# Minibinder interface with a Rhodobacterales ATPase

The target is an ATPase from Rhodobacterales.

Target sequence: MTRVRVLITGCSAGGKSTLLEELAHRGWATVSEPGRRVIAAERARDGDGYPWDNAERFAVACLEMAERDWQRAGDAVTFFDRGVVDAAFALRRIGRPAPGRAVLARCPYDRVILAPPWRALFEAKRDPERRHGFDEASVEFEDIAAGLAAMGQATDLLPRTTVNARADWVEKRLAAG

Starting binder sequence: MSREIVKKLMKDFYKYEKTNGDKEKIREKGDEYFDLAKKYGDEGDKFLLIDFQYFIYLILDID

Predicted complex (target, then binder):
Amino acid sequence: MTRVRVLITGCSAGGKSTLLEELAHRGWATVSEPGRRVIAAERARDGDGYPWDNAERFAVACLEMAERDWQRAGDAVTFFDRGVVDAAFALRRIGRPAPGRAVLARCPYDRVILAPPWRALFEAKRDPERRHGFDEASVEFEDIAAGLAAMGQATDLLPRTTVNARADWVEKRLAAG
Amino acid sequence: MSREIVKKLMKDFYKYEKTNGDKEKIREKGDEYFDLAKKYGDEGDKFLLIDFQYFIYLILDID
Repeated sequence: MTRVRVLITGCSAGGKSTLLEELAHRGWATVSEPGRRVIAAERARDGDGYPWDNAERFAVACLEMAERDWQRAGDAVTFFDRGVVDAAFALRRIGRPAPGRAVLARCPYDRVILAPPWRALFEAKRDPERRHGFDEASVEFEDIAAGLAAMGQATDLLPRTTVNARADWVEKRLAAG
Repeated sequence: MSREIVKKLMKDFYKYEKTNGDKEKIREKGDEYFDLAKKYGDEGDKFLLIDFQYFIYLILDID
């Protein structure tokens, strides 16, 4: 089987991690989000590469980890919970040197799926009486979508539906090519 | 400065998480600190607020 690399990106609270858990339960190879692993490594080394101390170092560490994840993925279809473009956009947002389109030449994804902000899903993951964070998720989504468009990367929008239906949709799109 | 307020809230949230194992209390503290960041932060620093929300979701192991 030829290797297929699928990036799942988009805003916070868009249901990415839940989808990736479901895909893993179905037997697909998945790669967890670089940011969480970077934080864990920084804790272990007692360093200062946290977003509040050194946002650039954090984003660079995420970029390096995402590049390694891309390179180490095997010959199976692999789903990535965020990736090289997310780290590149983070560097751009803080006004630091960021790779552009060249990052996709080094680490091309065969498909990129965008998780949109979805008020109902967002509210279901938090106190129903709270609505803070949806506006920030919307701005985040638009920033990611615009960045991918500027890189010339085609994307598919993840439907606003149950996790099982989302996973079915992903599998159907892979089968159709 | 408003950026420093938001960064301090991020750091304080991280300290709280390191010393508290109750995920629901951590979520409530994250909501509280994020609301404070929106209230007292610079409205024009929206990307720092986006990063704070992202960090909260990383810590809570949710997307």

All structures and effects described here are computed predictions, and real binding may differ.

## The C-terminal tail and helix 2

Design 1 makes K18R, E32S and D63E in the starting binder, the first reference, and predicted affinity stays about level. In the binder's tail, D63 hydrogen bonds to the backbone of target A13, G15 and K16, whereas the longer E63 forms a salt bridge with K16. R18 sits near a like charge, target R43, and S32 only grazes target R130. The changes are not kept.

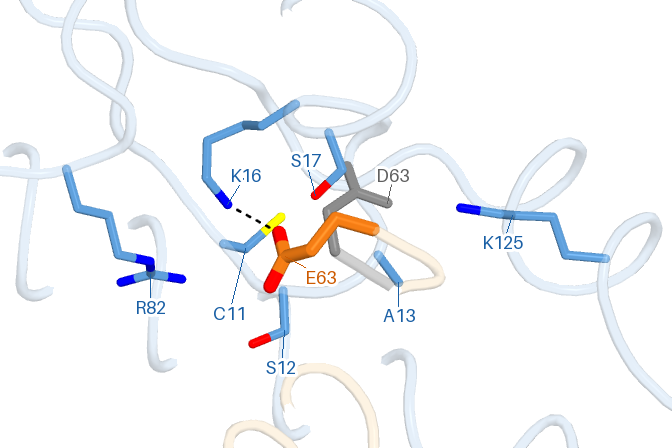
D63E near target A13, K16 and S17, with the old side chain gray, the new one orange and target residues blue. These views use one predicted model apiece and draw its polar contacts as dashes; a bond that most other predictions lack is treated as absent in the text.

Design 2 combines D31K, F47V and D61E, and predicted affinity falls. On helix 2, D31 forms a salt bridge with target R130, so lysine turns an attraction into a likely repulsion. V47 still meets target R93, and E61 keeps the salt bridge to target R36. The charge reversal is the likeliest cause, though it is not tested alone.

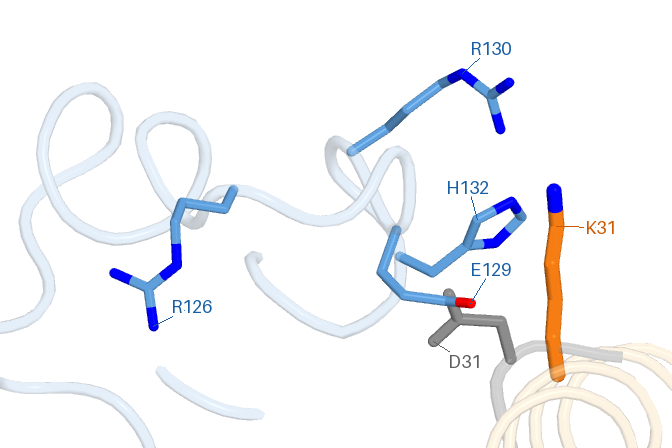
D31K beside target R126, R130 and H132.

## Helix 3 across the target surface

Design 3, with E28A, F47Y and L58I, is predicted to strengthen binding. Like the leucine, I58 rests on target G35 and R36 and hydrogen bonds to R36 through its backbone, but it also reaches hydrophobic target I39. Y47 lies against target R93 as F47 does, and position 28 has no lasting contact in either form. The branched isoleucine may fit better, but the credit belongs to the set, which becomes the reference.

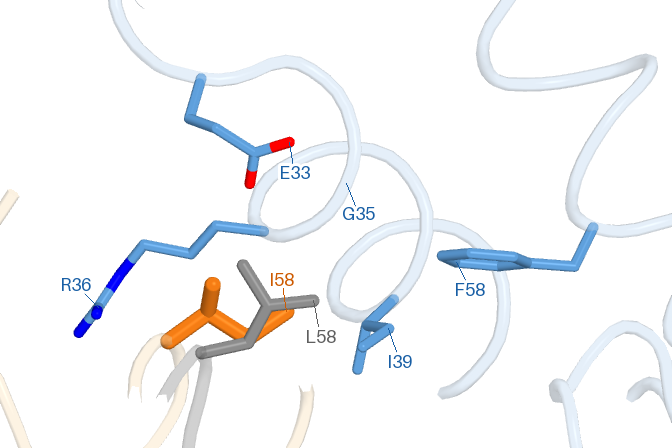
L58I with target G35, R36 and I39.

In design 4, Y47F, Y54Q and D63T together weaken the modelled interaction. Y54, on helix 3, hydrogen bonds to target E33 and sets its ring against target F58 and R82. Q54 gives these up for a hydrogen bond to target E140. F47 adds contact with target D143, while T63 loses a marginal touch on target S17. Losing the ring at 54 may contribute, and the reference stands.

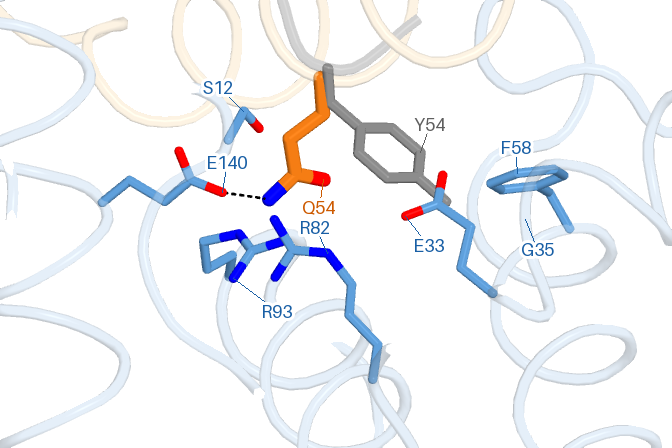
Y54Q among target E33, F58, R82 and E140.

Design 5 carries only F55E, and predicted affinity decreases. F55, on helix 3, lies against target I39 and W52, while glutamate retains only W52. A carboxylate probably suits this hydrophobic patch poorly, and salt bridges gained elsewhere do not make up for it.

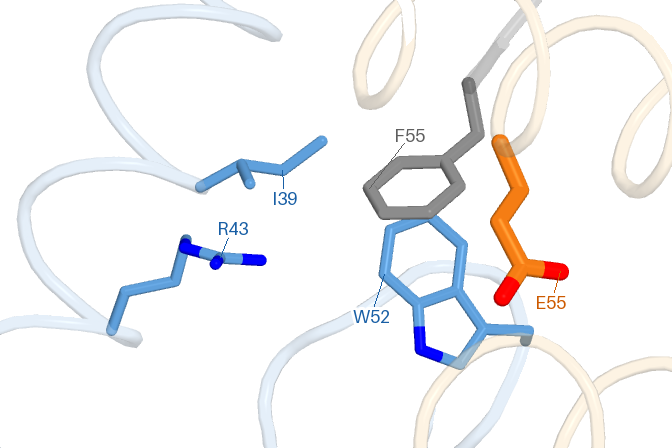
F55E beside target I39, R43 and W52.

Design 6 brings together Y54Q, F55L and Y57A, a set predicted to be harmful. Q54 again turns to target E140, L55 keeps target W52 but loses I39, and A57 gives up the tyrosine's contact with target S12 and A13. Removing these aromatic rings probably leaves helix 3 less snug against the target, though their separate costs are unknown.

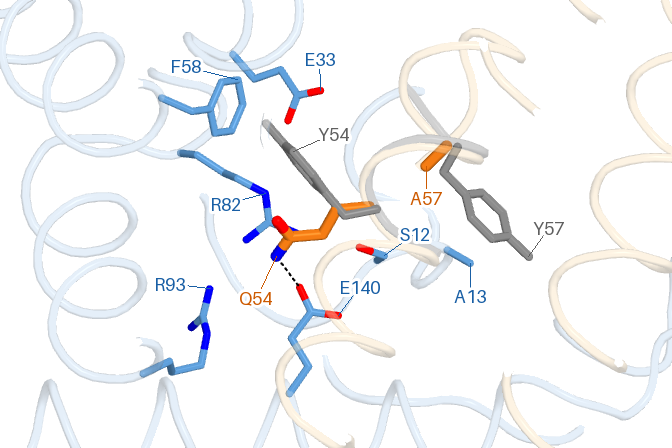
Y54Q and Y57A with target S12, A13, E33, F58 and E140.

Design 7 makes Q53N, with little effect on predicted affinity. Both amides hydrogen bond to the backbone of target G133, although the shorter asparagine no longer packs against it. The polar contact appears to be enough here. The reference keeps Q53.

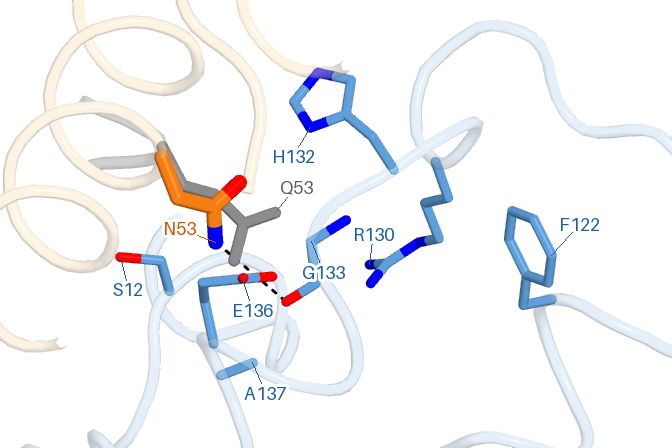
Q53N near target F122, H132 and G133.

## Helix 2 and the chain end

E24D, in design 8, is predicted to be harmless and is not kept. E24, on helix 2, only brushes target R126, and aspartate has no lasting contact, so little is at stake. The backbone hydrogen bond from binder I58 to target R36 also disappears, suggesting that it is dispensable.

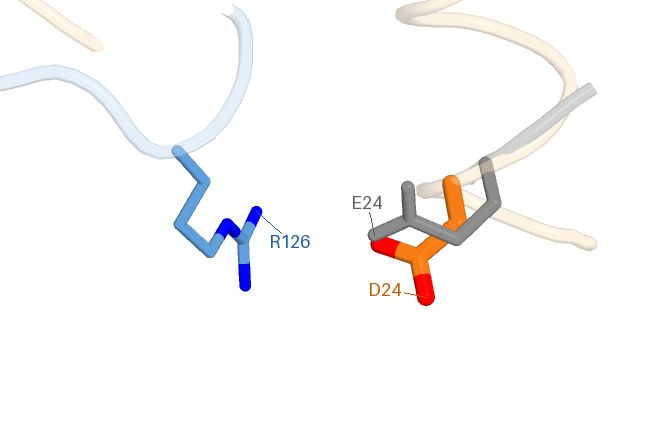
E24D and target R126.

With F34V in design 9, predicted affinity falls sharply. The F34 ring on helix 2 rests on target H132 and E136, whereas valine makes no stable contact. Binder I50 also loses its contact with E136. The large ring appears to anchor this part of the interface across a gap that valine cannot span.

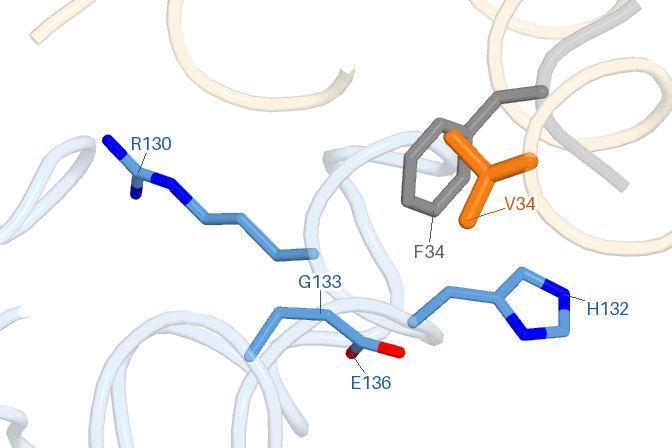
F34V facing target H132, G133 and E136.

Design 10 introduces D63L, and the modelled interaction is about as strong as before. In the reference, D63 only skims target S17, and leucine just as lightly touches target R43. The last residue seems loosely placed and able to do without its charge. D63 stays.

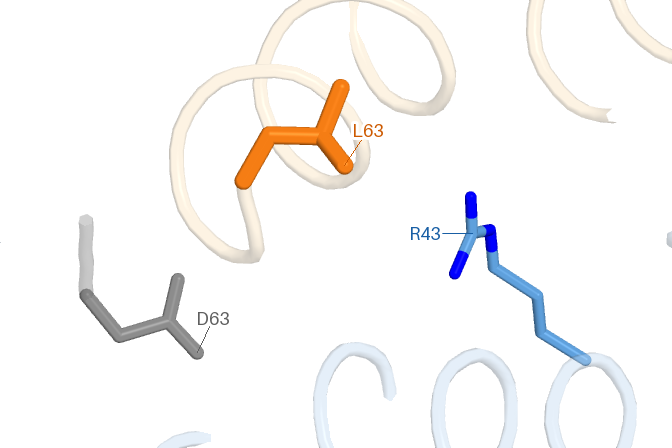
D63L with target R43, the old binder laid onto the new pose.

## Helix 3 and its neighbours

Design 11 combines Y47F, I50V and Y54Q, leaving predicted affinity about unchanged. F47 meets target R93, V139 and D143, and V50 keeps the isoleucine's contacts with target E136, V139 and E140. Q54 again trades the tyrosine's contacts for a hydrogen bond to E140. Glutamine is therefore tolerable in some settings. Compared with design 4, this one has V50 and retains D63, and either could offset a cost. The set is not adopted.

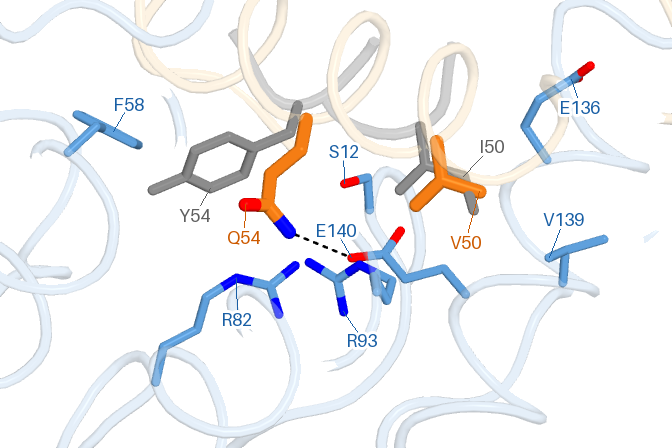
Y54Q and I50V with target F58, R82, E136, V139 and E140.

Predicted affinity decreases in design 12, which pairs D35E with I58L. The longer E35, on helix 2, gains a hydrogen bond and packing with target H132. L58 keeps target G35 and R36 but loses I39 and the backbone hydrogen bond. Together with design 3, this points toward isoleucine at 58, though neither design isolates it.

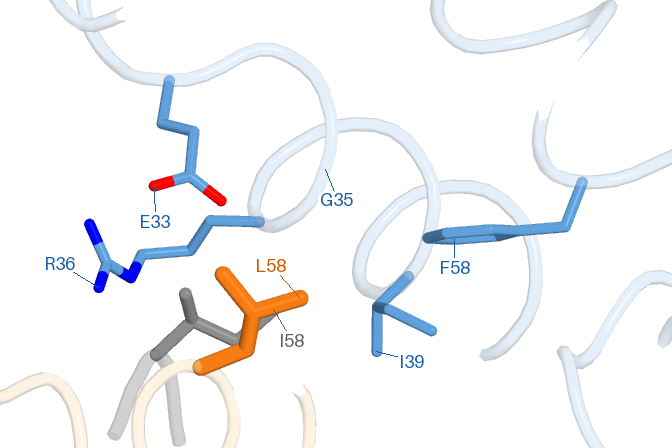
I58L next to target G35, R36 and I39.

Design 13 makes the single change I62E, and predicted affinity rises. In the tail, I62 has no lasting contact, and E62 only grazes target A13, S17 and K125. Elsewhere, binder D31 gains a salt bridge and Y57 a hydrogen bond, both with target R126. An acid may suit these basic surroundings, but its own contacts are too slight to explain the gain. This is the new reference.

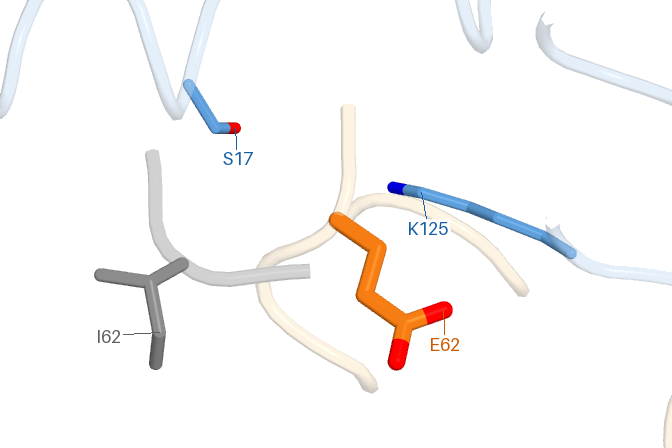
I62E near target S17 and K125, the old binder laid onto the new pose.

In design 14, V6I and I50V make the modelled interaction stronger. Position 6, on helix 1, has no stable target contact in either form. V50 touches target E136, V139 and E140 as I50 does, and binder Y47 now also reaches V139. The smaller valine may let helix 3 settle, an idea that fits design 11, but I6 could also help within the binder. Both changes join the reference.

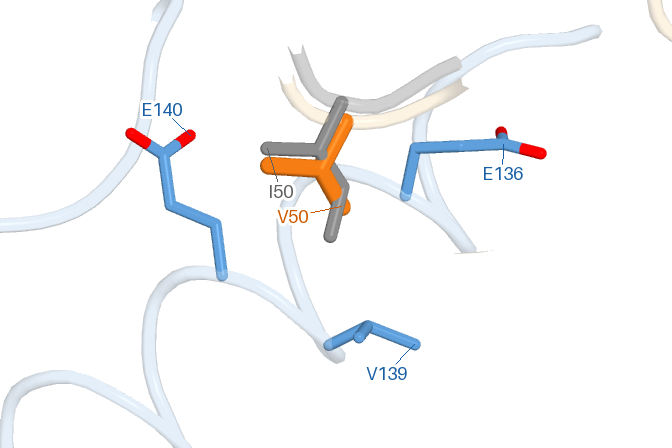
I50V against target E136, V139 and E140.

## Aromatic positions and the interface edge

Design 15, with F34E and K46F, is predicted to weaken binding greatly. E34 loses the ring's packing on target H132, G133 and E136 and puts a negative charge next to E136. Binder K38 also loses packing on H132 and E136. F46, on helix 3, turns a light touch on target V139 into firmer contact. Given design 9, position 34 probably accounts for much of the loss.

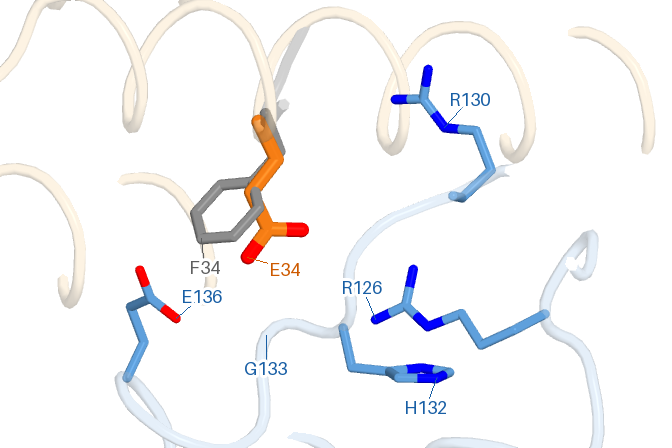
F34E beside target H132, G133 and E136.

Y47F, F55L and Y57F are jointly predicted to be harmless in design 16, and none is kept. F47 preserves the tyrosine's contacts. F57 stays on target S12, A13 and R126 and adds F122, while L55 holds target W52 but loses I39. This suggests that the hydroxyl at 57 is optional, and that the charge in F55E matters more than the loss of I39.

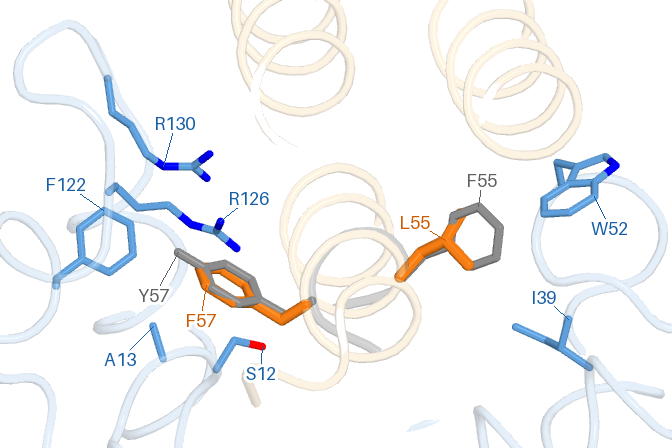
Y57F and F55L with target S12, A13, I39, W52 and F122.

Design 17 isolates Y47F, and predicted affinity holds steady. Either ring lies against target R93, V139 and D143, so the hydroxyl seems to add little. Y47 remains, and the gain in design 3 more likely comes from its other changes.

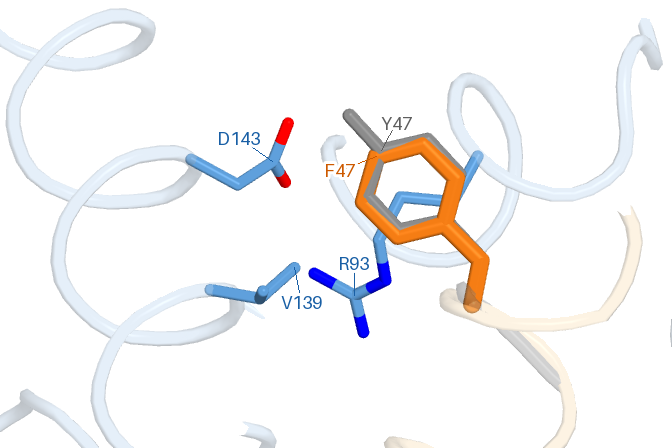
Y47F with target R93, V139 and D143.

Design 18 makes D51Y, F55Y and L60F, and the modelled interaction gets much weaker. Y51, on helix 3, exchanges the salt bridge with target R93 for packing on target P51 and F58. Y55 keeps target I39 and W52 and hydrogen bonds to R43, while position 60 stays clear of the target. Binder K7, M10 and Y54 lose contacts with target W52, P51 and R82, respectively. The added bulk may disturb the fit. The lost salt bridge is unlikely to be the whole reason, since design 3 improves without it.

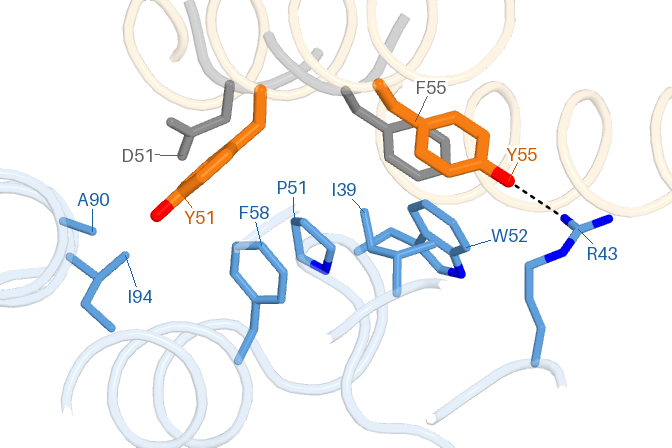
F55Y and D51Y with target I39, R43, P51, W52 and F58.

R27Y, in design 19, is predicted to be harmful and is dropped. R27, on helix 2, merely brushes target K125, and tyrosine has no lasting contact. These contacts do not explain the decrease.

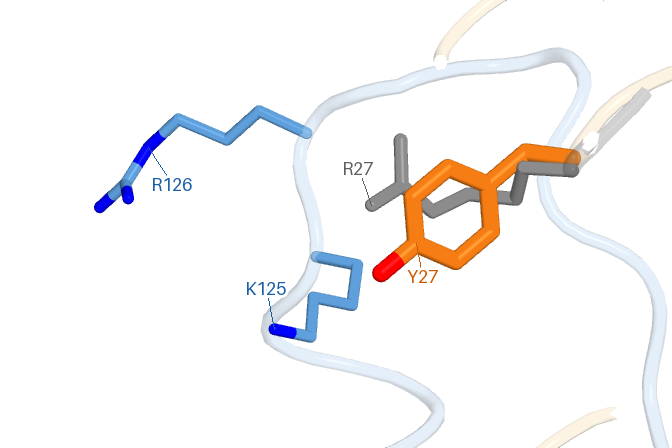
R27Y near target K125 and R126.

## The resulting interface

Design 14 is the best overall, carrying V6I, E28A, F47Y, I50V, L58I and I62E. Its predicted affinity is far higher than that of the start, and its interface is modelled with confidence.

Final binder sequence: MSREIIKKLMKDFYKYEKTNGDKEKIRAKGDEYFDLAKKYGDEGDKYLLVDFQYFIYIILDED

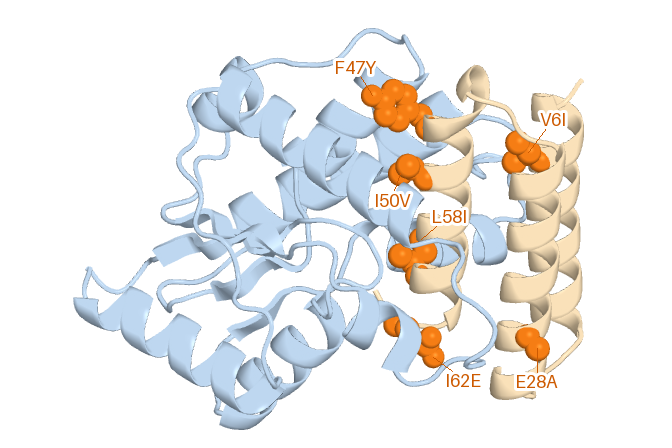
The final complex, with the target pale blue, the binder pale orange and side chains that differ from the start as orange spheres.

The predictions most clearly favor a large aromatic side chain at binder position 34, against target H132, G133 and E136, and a hydrophobic one at 55, against target W52. Along helix 3, they lean toward either ring at 47, valine at 50, an amide at 53 for the backbone of target G133, a ring at 57 and isoleucine at 58 to reach target I39. Tyrosine at 54 is the safer choice, although glutamine is tolerated in one combination. On helix 1, K7, M10, K11 and Y14 cover target W52, but these positions are never varied.

Acidic binder residues complement the target's arginines: E17 pairs with R43, D31 with R126 and R130, D51 with R93, and D61 with R36. Glutamate is also favored over isoleucine at 62, while position 63 is fairly permissive. The predictions argue against a small or acidic residue at 34, an acid at 55 and tyrosine at 27. Less certainly, because the changes come in sets, they disfavor a positive charge at 31, removing the rings at 54, 55 and 57 together, and adding bulk at 51, 55 and 60 together.